Engineer: A methionine on one of the target's loops offers a flexible, greasy handle beside its strands. The target is a DUF104 domain-containing protein from Chloroflexota, possibly just one domain of it, and the binder is a helical minibinder.

Target: MIYKVSYVVVGKKHPGEIINMDTPPRVGDRVQLGDEMFEITEVVDLMPPRGEFAYLHATCRPVKQTSSTTETEDH

Starting binder: SRERARRKRAIVNELIELLRSMMRRKGYDSPRAARLIAEHLAAYMDAYKEAGGDERARESNRRKIGDLYMMLMENFPDDFPRVERLMEAYAAQ

Co-folded model of the target and the binder:
Amino acid sequence: MIYKVSYVVVGKKHPGEIINMDTPPRVGDRVQLGDEMFEITEVVDLMPPRGEFAYLHATCRPVKQTSSTTETEDH
Amino acid sequence: SRERARRKRAIVNELIELLRSMMRRKGYDSPRAARLIAEHLAAYMDAYKEAGGDERARESNRRKIGDLYMMLMENFPDDFPRVERLMEAYAAQ
Repeated sequence: MIYKVSYVVVGKKHPGEIINMDTPPRVGDRVQLGDEMFEITEVVDLMPPRGEFAYLHATCRPVKQTSSTTETEDH
Repeated sequence: SRERARRKRAIVNELIELLRSMMRRKGYDSPRAARLIAEHLAAYMDAYKEAGGDERARESNRRKIGDLYMMLMENFPDDFPRVERLMEAYAAQ
């Protein structure tokens, strides 16, 4: 199954991107679009899977790395 | 202008209802998916036209429209010409 994911950026000007992926995107995941990192806030199935493809929409926003506290990747 | 924006919004609303009707005939009713598809097509078309001579921006938006068109054509081959005609009307505004 190939997931064709349309990433749409909110919160800043960014053209987004459509990427073929082997795994489905999930809310809370991080994705790199160009040289910038984003966090997924919504995932919507655009169509039920047909054949080998699923078509998905993912809303994402910039990661808050420039905020005050340290970025933590741990738990 | 305000009138142009209204005509564009009306076309987008008509596209949403068409997509929803098409999807429902296939046993899939997702108002959110229909709205997302229609609004993204409109936004990509606007960005395509606004790119002017920026070839990378034009190509990027053309590809995004093409990917959504491919999805719609593969799933709804009989209805796709109606979608295309609405987007042509949208682009003409």

Analyst: That handle is the target's Met47. Every structure and outcome here is computed, and nothing is measured. Each step is compared with the parent, the best design so far.

Engineer: If we swap in L36R/M71Y, does the binder hold on any differently?

Analyst: Its predicted hold is far weaker, with no reliable pose. In the parent, Leu36 on helix 2 rests against target Val44, Leu46 and His57, while Met71 on helix 3 meets target Met47 and Tyr55. Added charge or added bulk could be responsible.

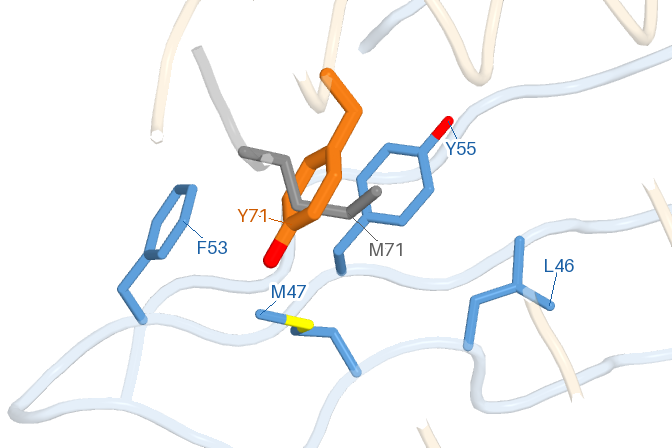
M71Y near target Met47 and Tyr55, with the old side chain gray, the new one orange and target residues blue. These views use one predicted model apiece and draw its polar contacts as dashes; the description keeps to bonds found in a majority of the models.

Engineer: Would L36R alone make a stronger or weaker binder?

Analyst: A much weaker one is predicted, again without a dependable pose. This substitution is enough by itself, probably because it pushes a charge into a largely hydrophobic patch.

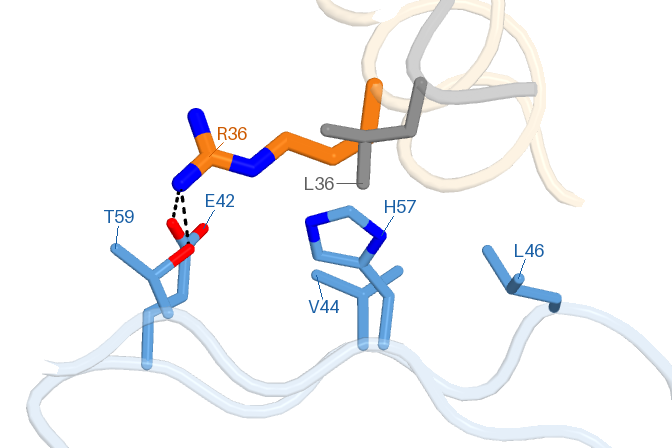
L36R near target Val44, Leu46 and His57.

Engineer: Does H40R make the binder stickier?

Analyst: Far stickier, as modelled, so it becomes the parent. His40 on helix 2 lies against target Val8 and His57. Arginine keeps only the Val8 contact, and binder Met23 leaves target Met47. These contacts don't explain the gain.

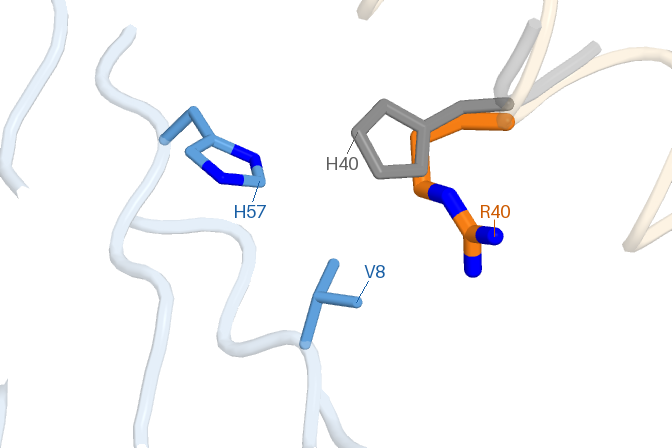
H40R with target Val8 and His57.

Engineer: Should I expect K26H/Y44R to boost binding?

Analyst: No, expect a steep decline. On helix 1, His26 eases the like-charge pairing of Lys26 with target Arg50. On helix 2, Arg44 keeps the tyrosine's hydrogen bond to target Ser6. Binder Asp67 loses its packing with target Ile18, but neither substitution can be singled out.

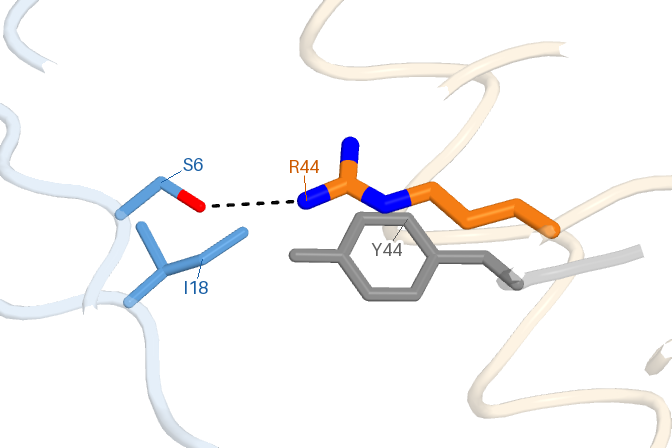
Y44R with target Ser6 and Ile18.

Engineer: How does R40L bind compared with the parent?

Analyst: Much more weakly, in the prediction. Leucine gives up the contact with target Val8 and only grazes target His57. A branched, wholly hydrophobic side chain seems a poor match here.

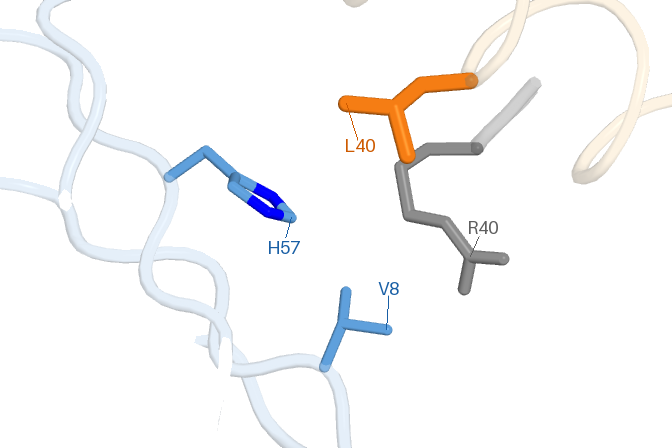
R40L with target Val8 and His57.

Engineer: Your verdict on Y28L/L36S: tighter, looser or the same?

Analyst: Predicted to be far looser, with no trustworthy pose. The binder's loop residue Tyr28 hydrogen-bonds to the backbone of target Asp45 and leans on target Met47 and Pro48. Leucine's side chain cannot make that bond, and serine removes most of Leu36's greasy surface. Either could matter.

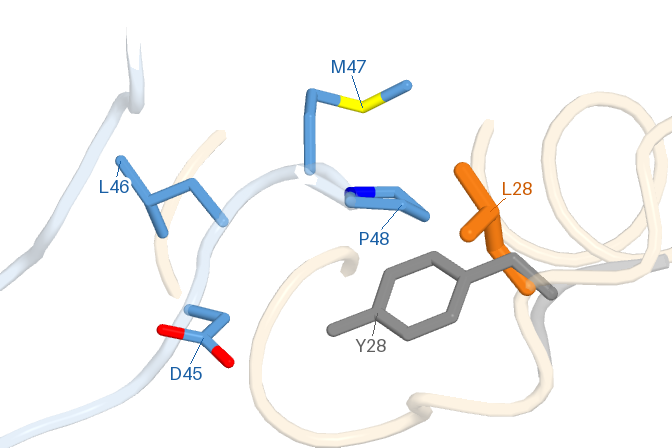
Y28L, laid onto the parent's pose, near target Asp45, Met47 and Pro48.

Engineer: With A57K swapped in, does the hold change?

Analyst: Not really, by the prediction, so the parent stays. Neither alanine nor lysine at this helix 3 position steadily reaches the target. Binder Met23 regains target Met47, without evident benefit.

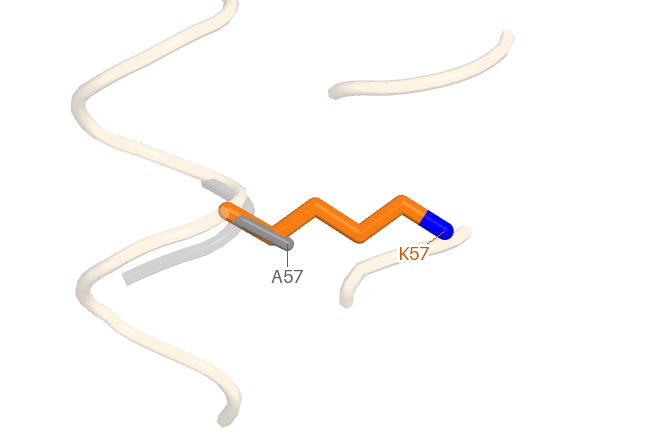
A57K, with no target residue close enough to be drawn.

Engineer: Would you call A33K/F76Y stronger or weaker?

Analyst: Much weaker, as computed. Ala33 on helix 2 sits against target Leu46. Lysine spreads across target Val44, Asp45 and Leu46 and bonds to the Asp45 backbone. Meanwhile binder Tyr28 loses its bond to that backbone, and binder Arg32 loses target Val44. In the loop after helix 3, Tyr76 touches target Met47 just as phenylalanine does. Lysine may be crowding its neighbors, though this pair cannot establish that.

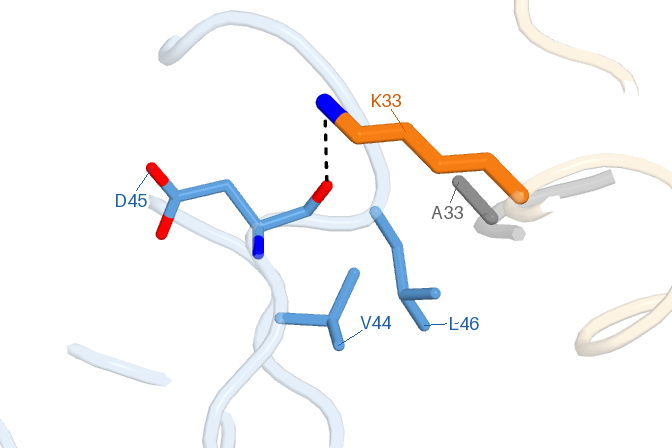
A33K with target Val44, Asp45 and Leu46.

Engineer: Is D67E/F76D any stickier?

Analyst: Yes, it is predicted to be stickier, and both substitutions carry forward. On helix 3, Glu67 keeps the aspartate's salt bridge to target Lys4 and its packing with Lys4 and Ile18. Asp76 lets go of target Met47. Binder Met23 returns to Met47 and binder Leu68 reaches target Ile18, while Tyr44 loses its bond to target Ser6. Glutamate's extra reach may help helix 3 settle, but the credit belongs to the pair.

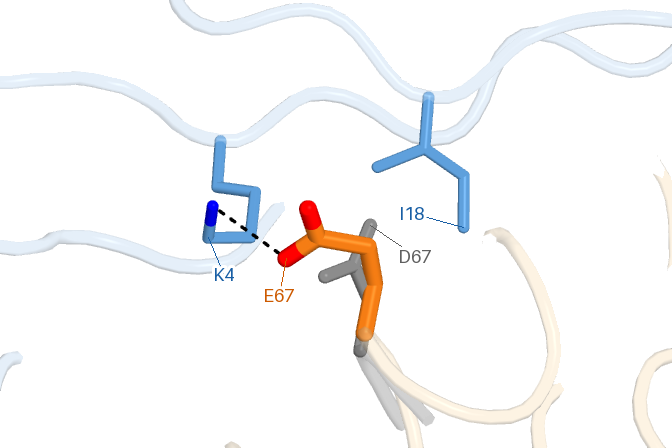
D67E with target Lys4 and Ile18.

Engineer: Is a boost likely from Y44I?

Analyst: No, expect little change, and the parent stays. Tyr44 now only brushes target Ser6, Pro15 and Ile18, and isoleucine makes no lasting contact. Binder Arg40 gains hydrogen bonds to target Ser6 and the backbones of Tyr7 and Pro15, perhaps offsetting Leu36's lost contact with target Leu46.

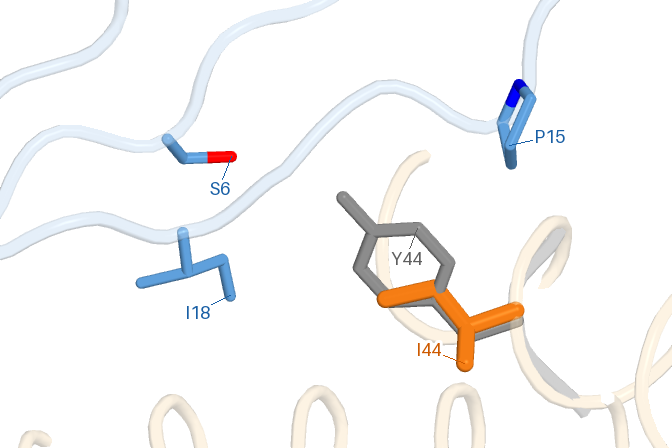
Y44I near target Ser6, Pro15 and Ile18.

Engineer: Describe how E74Q binds relative to the parent.

Analyst: About equally well in the model, so it isn't kept. At this helix 3 position, glutamine preserves both the backbone hydrogen bond with target Arg50 and the bond to target Tyr55. The negative charge appears dispensable.

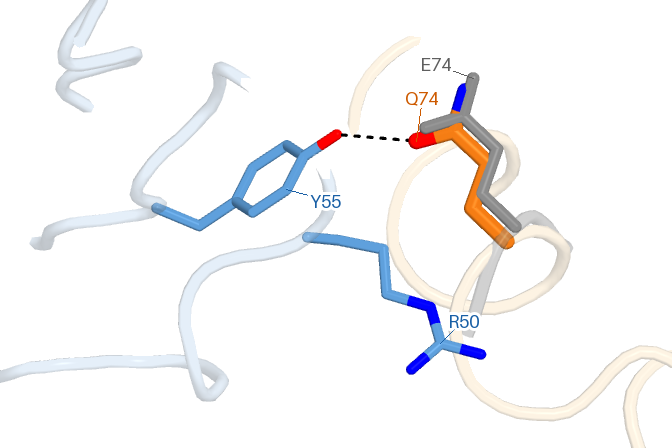
E74Q with target Arg50 and Tyr55.

Engineer: Tighter, looser or the same for Y44F?

Analyst: Far looser, the prediction says. Phenylalanine settles against target Ile18, binder Leu68 loses that contact, and binder Lys64 gains target Glu17. The missing hydroxyl alone is an unlikely cause, since isoleucine lacks it too. The ring may compete with Leu68, but E74Q loses the same contact harmlessly, so the cause is unclear.

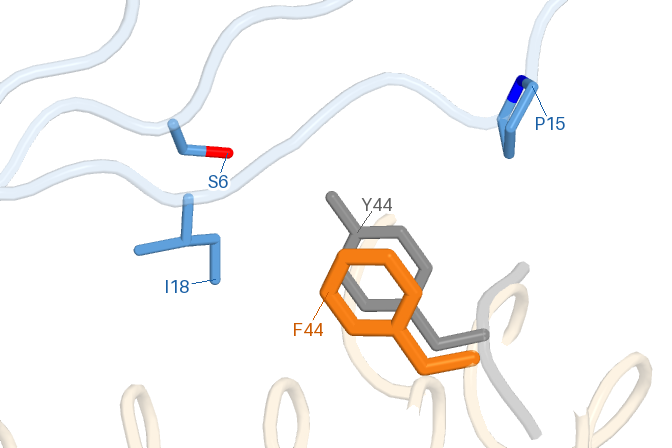
Y44F near target Ser6, Pro15 and Ile18.

Engineer: If we swap in R32L/A33I, does it hold differently?

Analyst: The modelled hold drops sharply, and no convincing pose emerges. Leucine cannot replace the salt bridge from Arg32, on helix 2, to target Glu42. Isoleucine adds bulk where Ala33 meets target Leu46. Their effects cannot be separated.

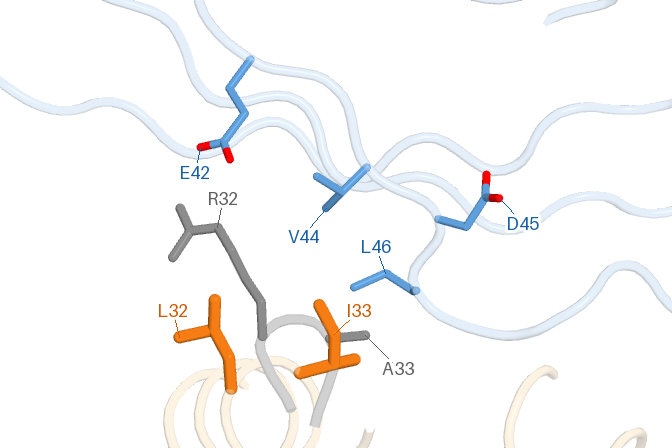
R32L/A33I near target Glu42, Val44 and Leu46.

Engineer: Would R40T be stronger or weaker?

Analyst: Neither: predicted binding is comparable, and the parent keeps arginine. Threonine only skims target Ser6 and Val8, and Leu36 loses target Leu46. Possibly in compensation, binder Glu50 forms a salt bridge with target Lys13, and binder Lys64 engages target Gly16 and Glu17. A long cation is apparently not required.

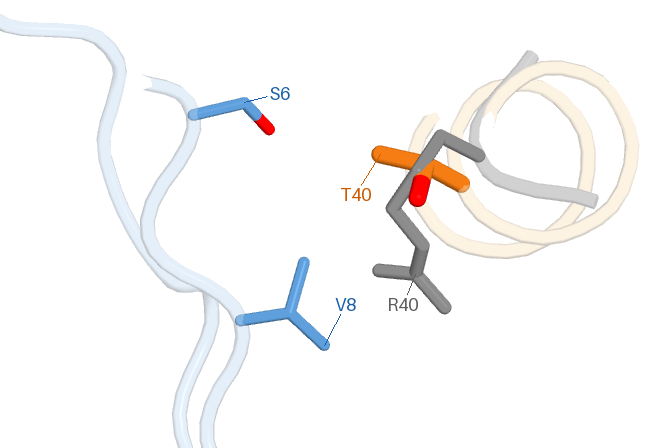
R40T with target Ser6 and Val8.

Engineer: Does I37N make it stickier?

Analyst: No, it is computed to be far less sticky, with no settled pose. Ile37 on helix 2 covers target Leu46. Asparagine would put a polar amide against that hydrocarbon, probably without hydrogen-bond partners.

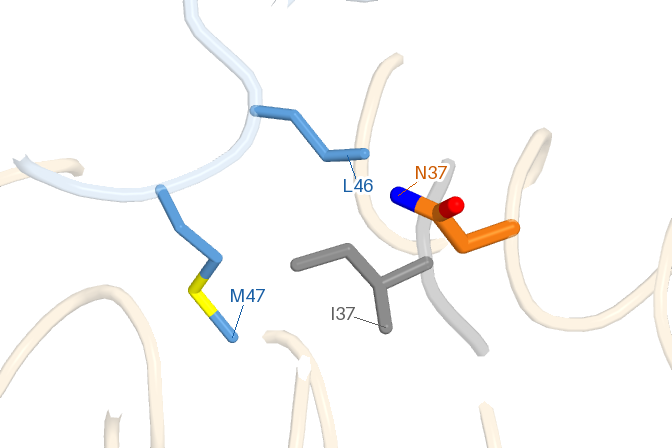
I37N near target Leu46 and Met47.

Engineer: Should I expect a boost from Y28W/R40A?

Analyst: No, expect a decline. Tryptophan lies against target Asp45 and Pro48 but lacks the tyrosine's bond to the Asp45 backbone. Alanine loses target Val8, although binder Asn75 picks up target Arg50. Either loss might account for the result.

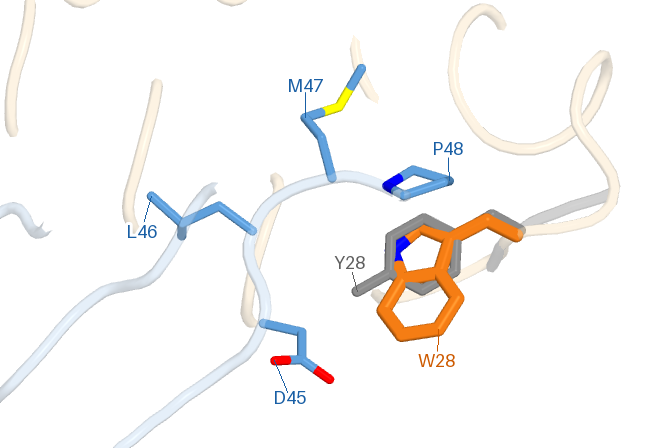
Y28W with target Asp45 and Pro48.

Engineer: How does Y28V/L36T compare with the parent?

Analyst: It is predicted to bind far more weakly, without a credible pose. Valine has neither Tyr28's ring for target Pro48 nor its hydroxyl for the Asp45 backbone. Threonine is shorter and more polar than Leu36. Both plausibly weaken the grip around target Leu46.

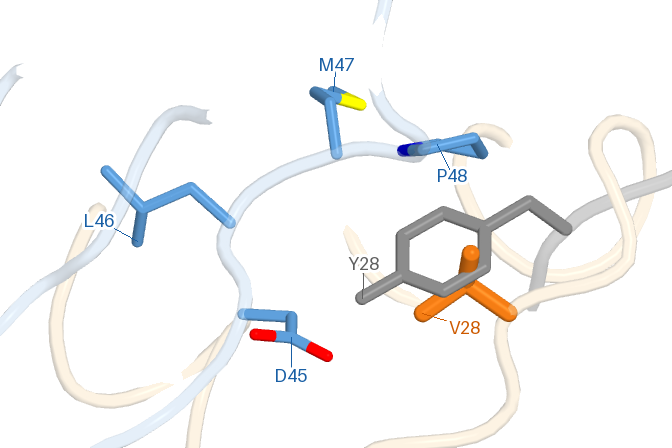
Y28V near target Asp45, Leu46 and Pro48.

Engineer: Which design is best overall?

Analyst: H40R/D67E/F76D, which has a confidently modelled interface and is predicted to bind far better than the start.

Final binder: SRERARRKRAIVNELIELLRSMMRRKGYDSPRAARLIAERLAAYMDAYKEAGGDERARESNRRKIGELYMMLMENDPDDFPRVERLMEAYAAQ

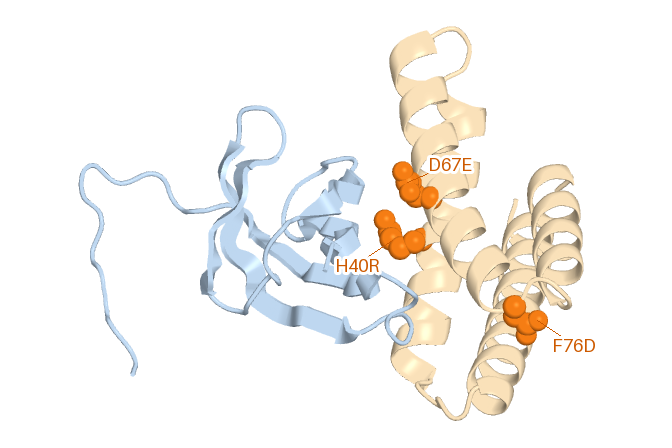
The final complex, with the target pale blue, the binder pale orange and the changed side chains as orange spheres.

Engineer: So what does this target want from a binder?

Analyst: The predictions favor hydrophobic cover for target Val44, Leu46 and Met47. Binder Leu36 and Ile37 have the clearest support, with small Ala33 beside them and Met23 and Met71 against Met47. They also favor keeping Tyr28 bonded to the target's Asp45 backbone and Arg32 paired with target Glu42, though those positions change only in combination.

On helix 3, the favored design pairs Glu67 with target Lys4 and Arg63 with target Glu17, while Lys64 and Leu68 cover target Ile18. Binder position 74 accepts glutamate or glutamine for its bond to target Tyr55, position 40 suits arginine or threonine, and position 76 needs no ring when Glu67 is present.

In the binder, the predictions argue against a charge like arginine's at 36, a polar amide at 37, leucine at 40 and phenylalanine at 44, and they suggest caution with added bulk at 33.